# Side-chain preferences of a minibinder for ribosomal protein uS15

A lone methionine lay within the binding site on small ribosomal subunit protein uS15, a flexible, nonpolar side chain on a largely helical surface rich in arginine. Variants of a 63-residue minibinder were compared against this target. All structures and binding outcomes were computational estimates, and none was measured.

Target sequence: MAISQERKNEIIKEYARHEGDTGSPEVQIAVLTEDINQLNEHARTHKKDHHSYRGLMKKIGHRRNLLAYLRKTDIQRYRELIQRLGLRR

Starting binder sequence: SPLEPLLRDLRGIMRGLRDEIAEVSALPPTFDTFDTILFATIDLREFEAVYDNILADWRARNQ

This is the structural model for those sequences.
Amino acid sequence: MAISQERKNEIIKEYARHEGDTGSPEVQIAVLTEDINQLNEHARTHKKDHHSYRGLMKKIGHRRNLLAYLRKTDIQRYRELIQRLGLRR
Amino acid sequence: SPLEPLLRDLRGIMRGLRDEIAEVSALPPTFDTFDTILFATIDLREFEAVYDNILADWRARNQ
Repeated sequence: MAISQERKNEIIKEYARHEGDTGSPEVQIAVLTEDINQLNEHARTHKKDHHSYRGLMKKIGHRRNLLAYLRKTDIQRYRELIQRLGLRR
Repeated sequence: SPLEPLLRDLRGIMRGLRDEIAEVSALPPTFDTFDTILFATIDLREFEAVYDNILADWRARNQ
């Protein structure tokens, strides 16, 4: 159960660093986080095929790489983002 | 079973993260060690959740 296009657009608007930003690390990480949360929630109540599980592992890895990139290039943006997303919990 | 390679890959990933946490936890605490532990812990929790779901699915299919 992937996030809807409308929910994705809301996240893009919330995390965009400027008008028109659809691809910054913050936006990509925020969309991935919502997607991962929904996929994890759905997997708890519904069995998934092997490709769906592999896809979820890839999304977590992609977010990890983006977070590592952001942490390396701008520690303050990284710290703000992980707090806004609740990842510290 | 196509689920067994996924479980094996996840066990390797999680072991690496746990080893990193243990190694860094033995160092004097700094901003960098705290951030490293937090970063690794976030990822470990995510992979553990995936592992548990796949394991439950595997057990249901192989019982």

In the starting model, the binder's first helix lay against target H50, Y53, R54 and M57, while its second ran from the target's C-terminal region, past R64 and I60, to the loop bearing K47 and K48. Each step made one or two replacements in the reference, meaning the best design so far, and was judged against it.

## Along the two binder helices

The first step combined R to K at position 45 with F to V at position 47, and predicted binding was weaker than for the reference. In the second helix, binder R45 had hydrogen-bonded to the backbone of target R89, and F47 had rested on target I60. The variant could not be placed reliably, and neither replacement could be singled out as the cause.

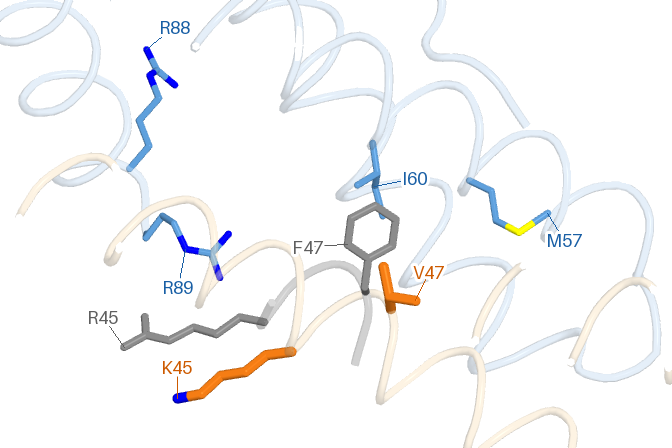
F to V at position 47 and R to K at position 45 near target M57, I60, R88 and R89, with old side chains gray, new ones orange and target residues blue. These views use one predicted model apiece and draw its polar contacts as dashes; a bond that most other predictions lack is treated as absent in the text.

With D to M at position 57, the binder's modelled hold loosened. The aspartate had touched target K47 and Y53 and formed a hydrogen bond with the tyrosine. Methionine is poorly suited to that bond, a plausible cause, although the new pose was uncertain.

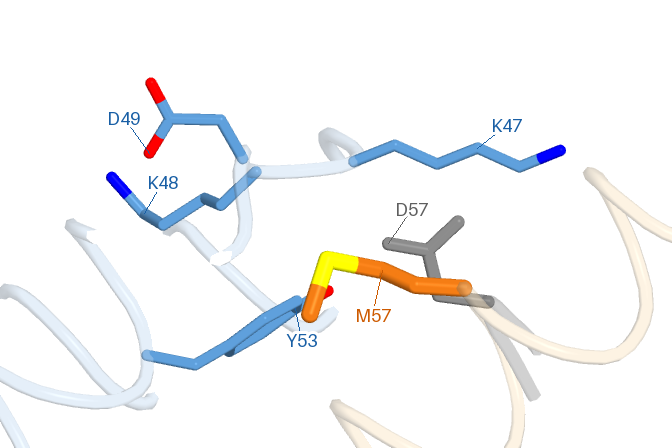
D to M at position 57, overlaid on the earlier pose near target K47 and Y53.

Following N to Y at position 53, computed binding was reduced. The asparagine had sat against target A43, where a bulky ring may have been hard to accommodate. No dependable pose was available to confirm this.

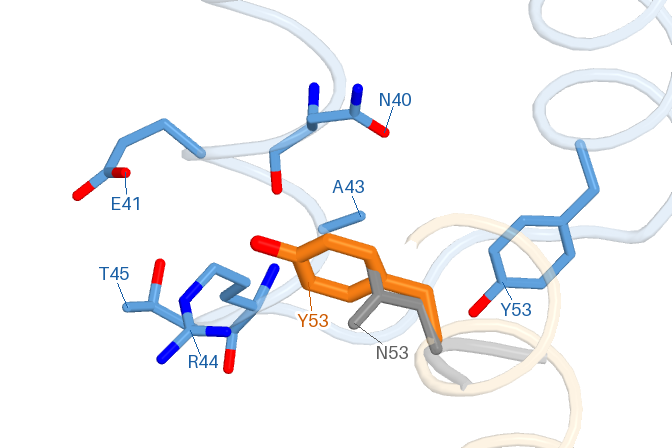
N to Y at position 53, overlaid on the earlier pose near target N40, A43 and R44.

L to P at position 17 was expected to weaken binding greatly. The leucine had only grazed target R64, and the variant had no well-defined placement. Since proline lacks the backbone hydrogen that helices use for bonding, the damage probably arose within the first helix itself.

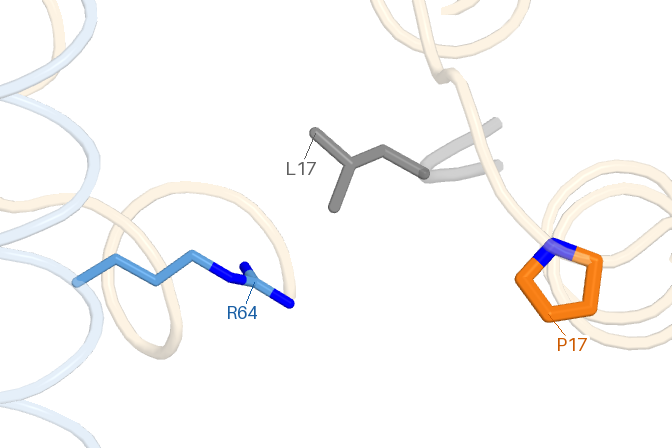
L to P at position 17, overlaid on the earlier pose beside target R64.

R to E at position 45, together with I to T at position 54, gave far weaker predicted binding than the reference. Binder R45 had bonded to the backbone of target R89, and I54 had leaned on target Y53. Reversed charge, lost nonpolar surface or both could have contributed, but the new geometry was unresolved.

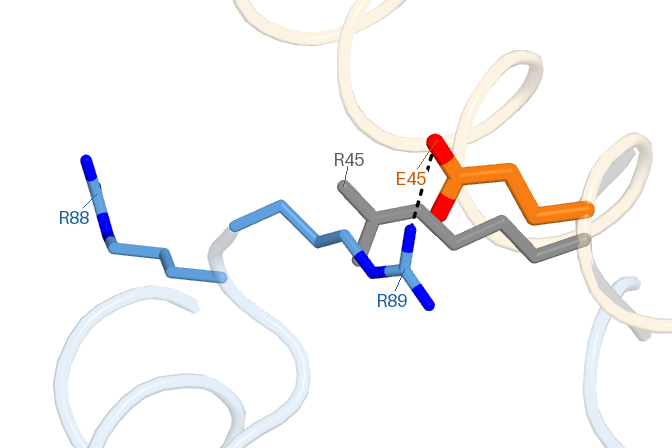
R to E at position 45, with target R88 and R89.

With D to N at position 32, the computed grip slackened. The aspartate had made only marginal contact with target R71, and the variant lacked a trustworthy pose, so contacts explained little. Negative charge may have helped near this basic surface. The starting design remained the reference.

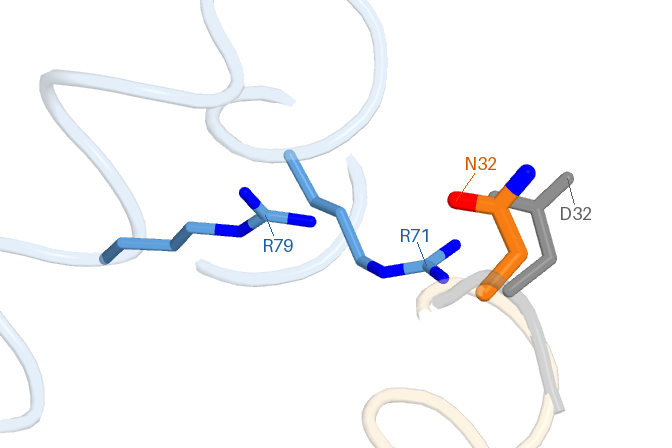
D to N at position 32, overlaid on the earlier pose near target R71 and R79.

## The central surface around target I60 and R64

Following D to T at position 43, predicted binding was greatly enhanced, and the variant became the reference. Threonine stayed against target R64 but gave up the aspartate's salt bridge to it, while binder F47 gained contact with target M57. Burying a carboxylate carries a cost in lost hydration, so a neutral side chain may have let the helix settle more favorably.

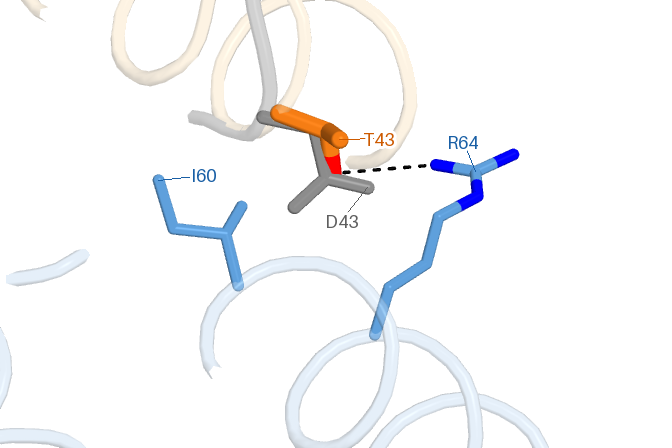
D to T at position 43, with target I60 and R64.

F to V at position 39 and F to Y at position 47 were jointly expected to strengthen binding, and both were carried forward. Binder F39 had contacted target R64, L67 and A68, whereas the smaller valine met target Y78, which binder D35 now also touched. Binder Y47 kept the ring's contacts with target M57 and I60 and added hydrogen bonds to the backbone of M57 and G61. Those bonds offered a reasonable explanation, but the share of each replacement was not isolated.

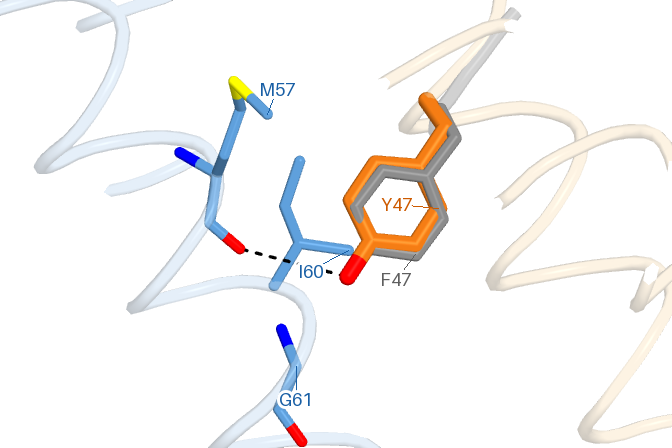
F to Y at position 47, with target M57, I60 and G61.

## The flank facing the target's C-terminal region

D to W at position 35 was predicted to be about equivalent to the reference and was not retained. The aspartate's contacts with target R71 and Y78 and its salt bridge to R79 gave way to packing against I82 and Q83. Elsewhere, binder L6 reached target M57 and T43 left target R64, among other shifts that may have cancelled out.

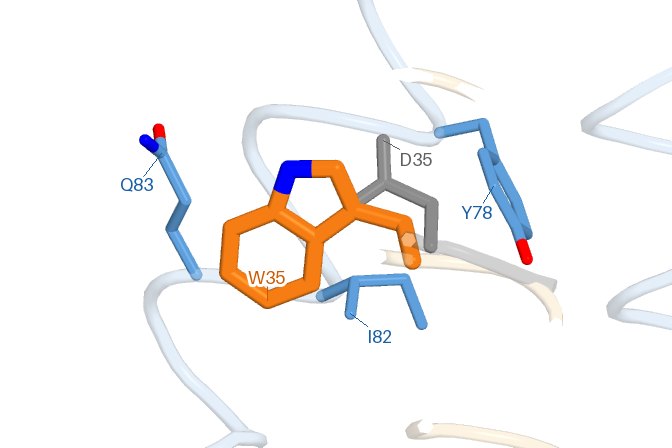
D to W at position 35 near target Y78, I82 and Q83, with the old binder overlaid on the new pose.

With R to K at position 45 alone, the modelled hold was essentially unchanged, and arginine stayed. Neither residue engaged the target consistently in this background. This pointed tentatively to valine at position 47 as the liability in the first step, although the reference had since changed.

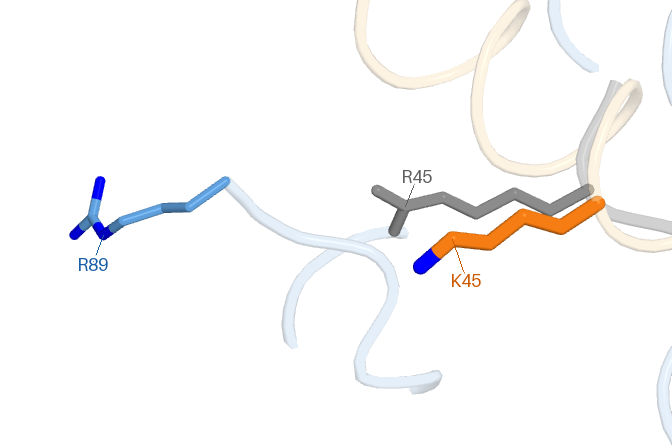
R to K at position 45, with target R89.

Following F to Q at position 31, computed binding was much the same, and the reference stood. Both side chains lay against target R79, suggesting that this contact did not require a ring. An added backbone hydrogen bond between binder D35 and target Y78 brought no evident benefit.

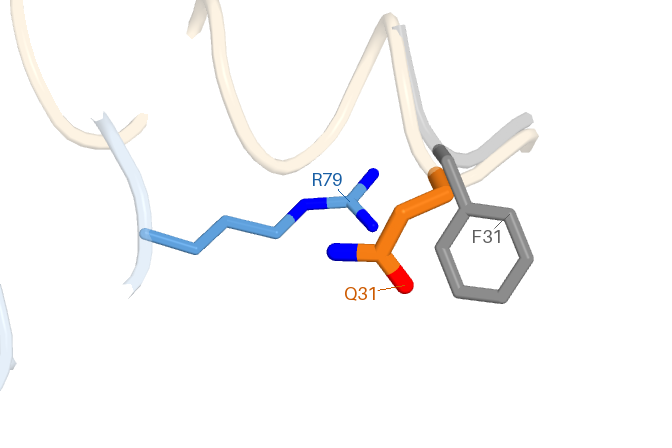
F to Q at position 31, with target R79.

## The stretch from target N40 to M57

R to K at position 45, now paired with N to S at position 53, was expected to leave binding about unchanged, and neither was kept. The lysine brushed target R89, while serine preserved the asparagine's contact with target A43 but not R44. Given the earlier tyrosine result, position 53 appeared to tolerate shrinking better than enlargement.

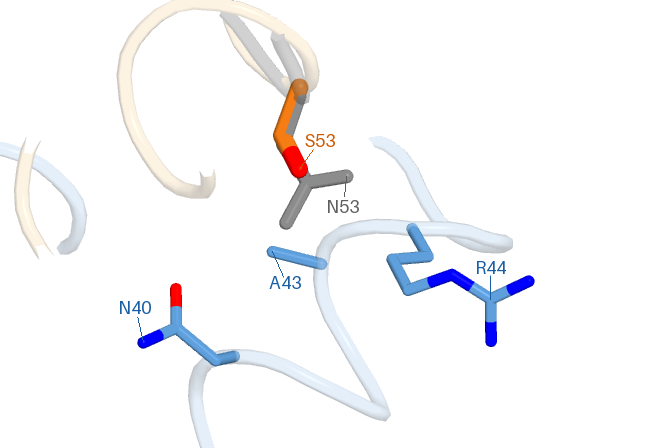
N to S at position 53, with target N40, A43 and R44.

L to M at position 3 with L to Y at position 17 roughly matched the reference in predicted binding and did not displace it. Methionine covered target H50 and Y53 as leucine had, and tyrosine made fuller contact with target R64. Any gain may have been offset as binder R61 approached the like-charged target K47 and binder F31 and D57 lost some packing.

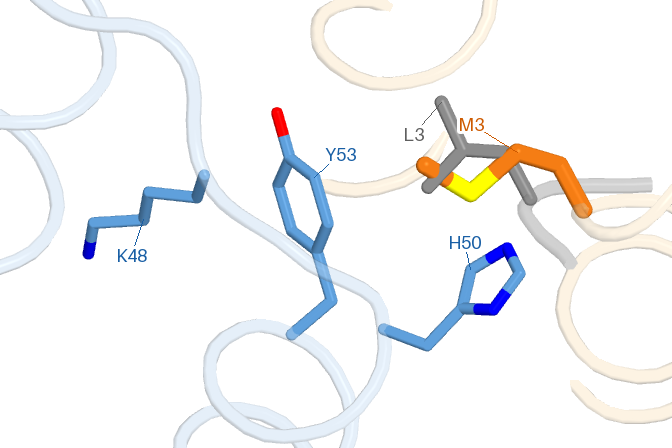
L to M at position 3, with target K48, H50 and Y53.

With D to E at position 9 and A to D at position 49, the computed hold scarcely changed, and the pair was set aside. Position 9 exchanged a salt bridge to target R54 for contact with M57. Binder D49 only skimmed target N40, as alanine had, and R44. Neither position seemed tightly constrained.

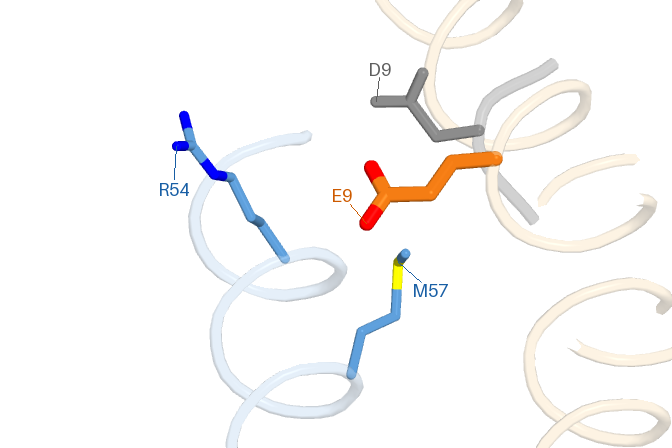
D to E at position 9, with target R54 and M57.

## The patch around target L87 and the ends of the interface

Following I to W at position 42, predicted binding was enhanced, and this variant became the reference. Isoleucine had reached only target L87, whereas tryptophan spanned T33, R63, L67, L85 and L87. Its broad ring probably filled a largely nonpolar recess, outweighing losses that included the salt bridge from binder D35 to target R79 and the hydrogen bond from binder Y47 to target M57.

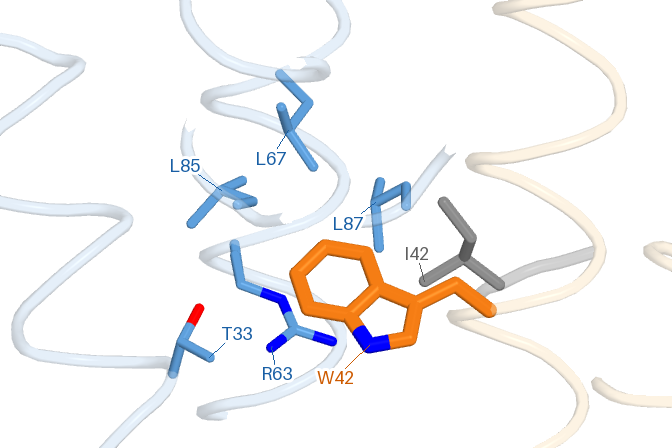
I to W at position 42, with target T33, R63, L67, L85 and L87.

P to V at position 2 was expected to make little difference to binding and was not adopted. Either residue in this N-terminal loop rested on target H50. Contacts from binder L3 to target H50 and from binder D57 to target K47 disappeared without apparent cost.

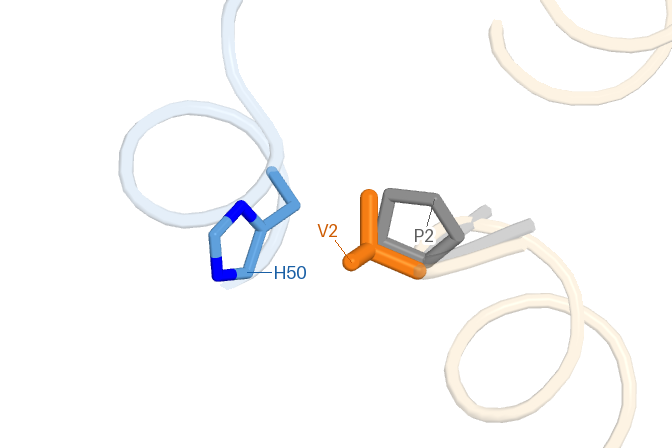
P to V at position 2, with target H50.

I to V at position 54 was computed to be on a par with the reference, so isoleucine remained. Valine still met target Y53, suggesting that a slightly smaller nonpolar group sufficed. Elsewhere, binder I13 and Y47 picked up contact with target M57, and binder L6 left target H50.

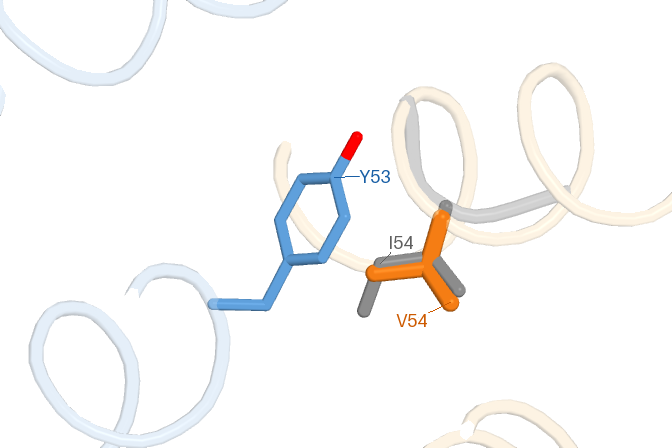
I to V at position 54, with target Y53.

With W to V at position 42, the predicted hold loosened, and tryptophan was kept. Of the ring's target partners, valine retained only L87, and binder D35 lost a salt bridge to target R88. This supported the inference that the recess rewarded size and reach as well as nonpolar character.

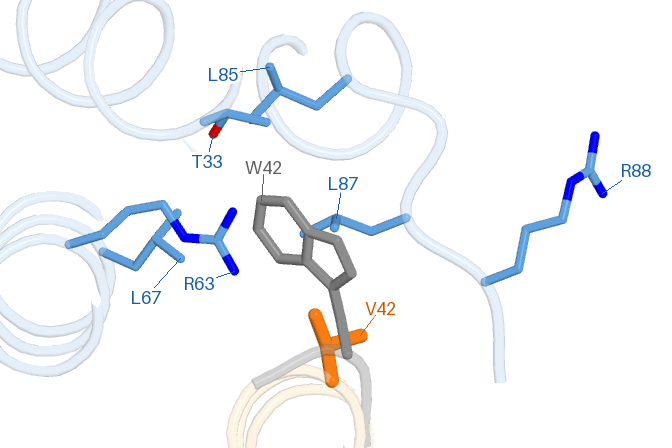
W to V at position 42, with target T33, R63, L67, L85, L87 and R88.

Following F to R at position 31, modelled binding was practically unaltered, and the reference stood. Arginine lay against target R79 as phenylalanine had, but brought like charges together. Binder D32 switched its salt bridge from target R71 to R79, perhaps easing the repulsion.

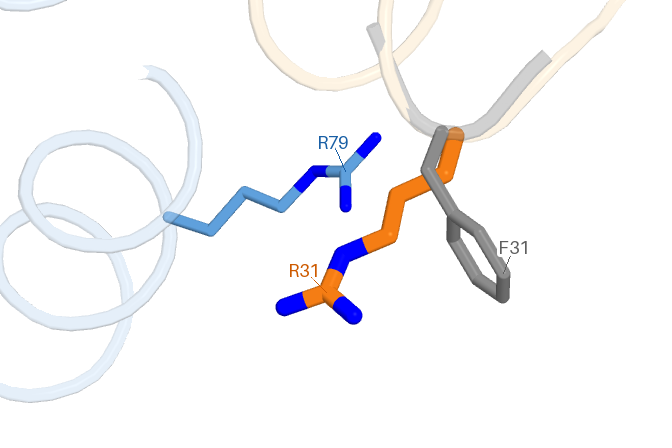
F to R at position 31, with target R79.

## The interface as a whole

The best design carried F to V at position 39, I to W at position 42, D to T at position 43 and F to Y at position 47. Its interface was modelled with confidence, and its predicted binding was far stronger than that of the starting design.

Final binder sequence: SPLEPLLRDLRGIMRGLRDEIAEVSALPPTFDTFDTILVATWTLREYEAVYDNILADWRARNQ

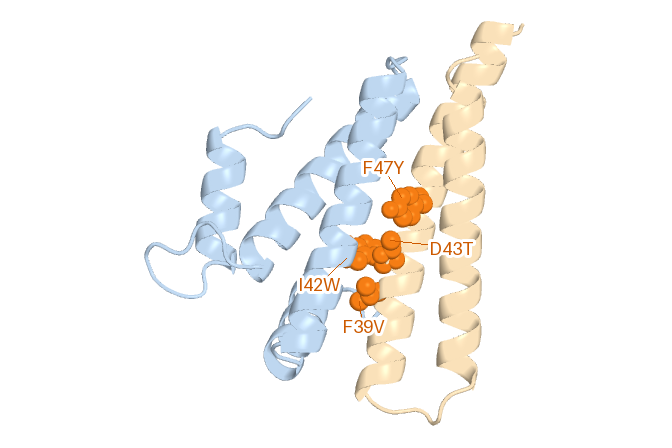
The final complex, with the target pale blue, the binder pale orange and side chains that differ from the start as orange spheres.

The predictions favored an interface carried by the middle of the binder's second helix. They preferred a large aromatic at position 42, reaching target L67, L85 and L87, and a small neutral residue at position 43, even at the price of a salt bridge to target R64. Valine at position 39 and tyrosine at position 47 were favored as a pair, with the tyrosine both covering target I60 and bonding to the target backbone. Further out, the models supported keeping aspartate at positions 32 and 57 and, less certainly, a nonpolar residue at position 54 against target Y53. Positions 2, 31 and 35 tolerated the replacements tried.

The predictions argued against proline within the first helix, a bulky ring at position 53 and a small side chain at position 42. Valine at position 47, glutamate at position 45 and threonine at position 54 also warranted caution, although each was examined only alongside another replacement.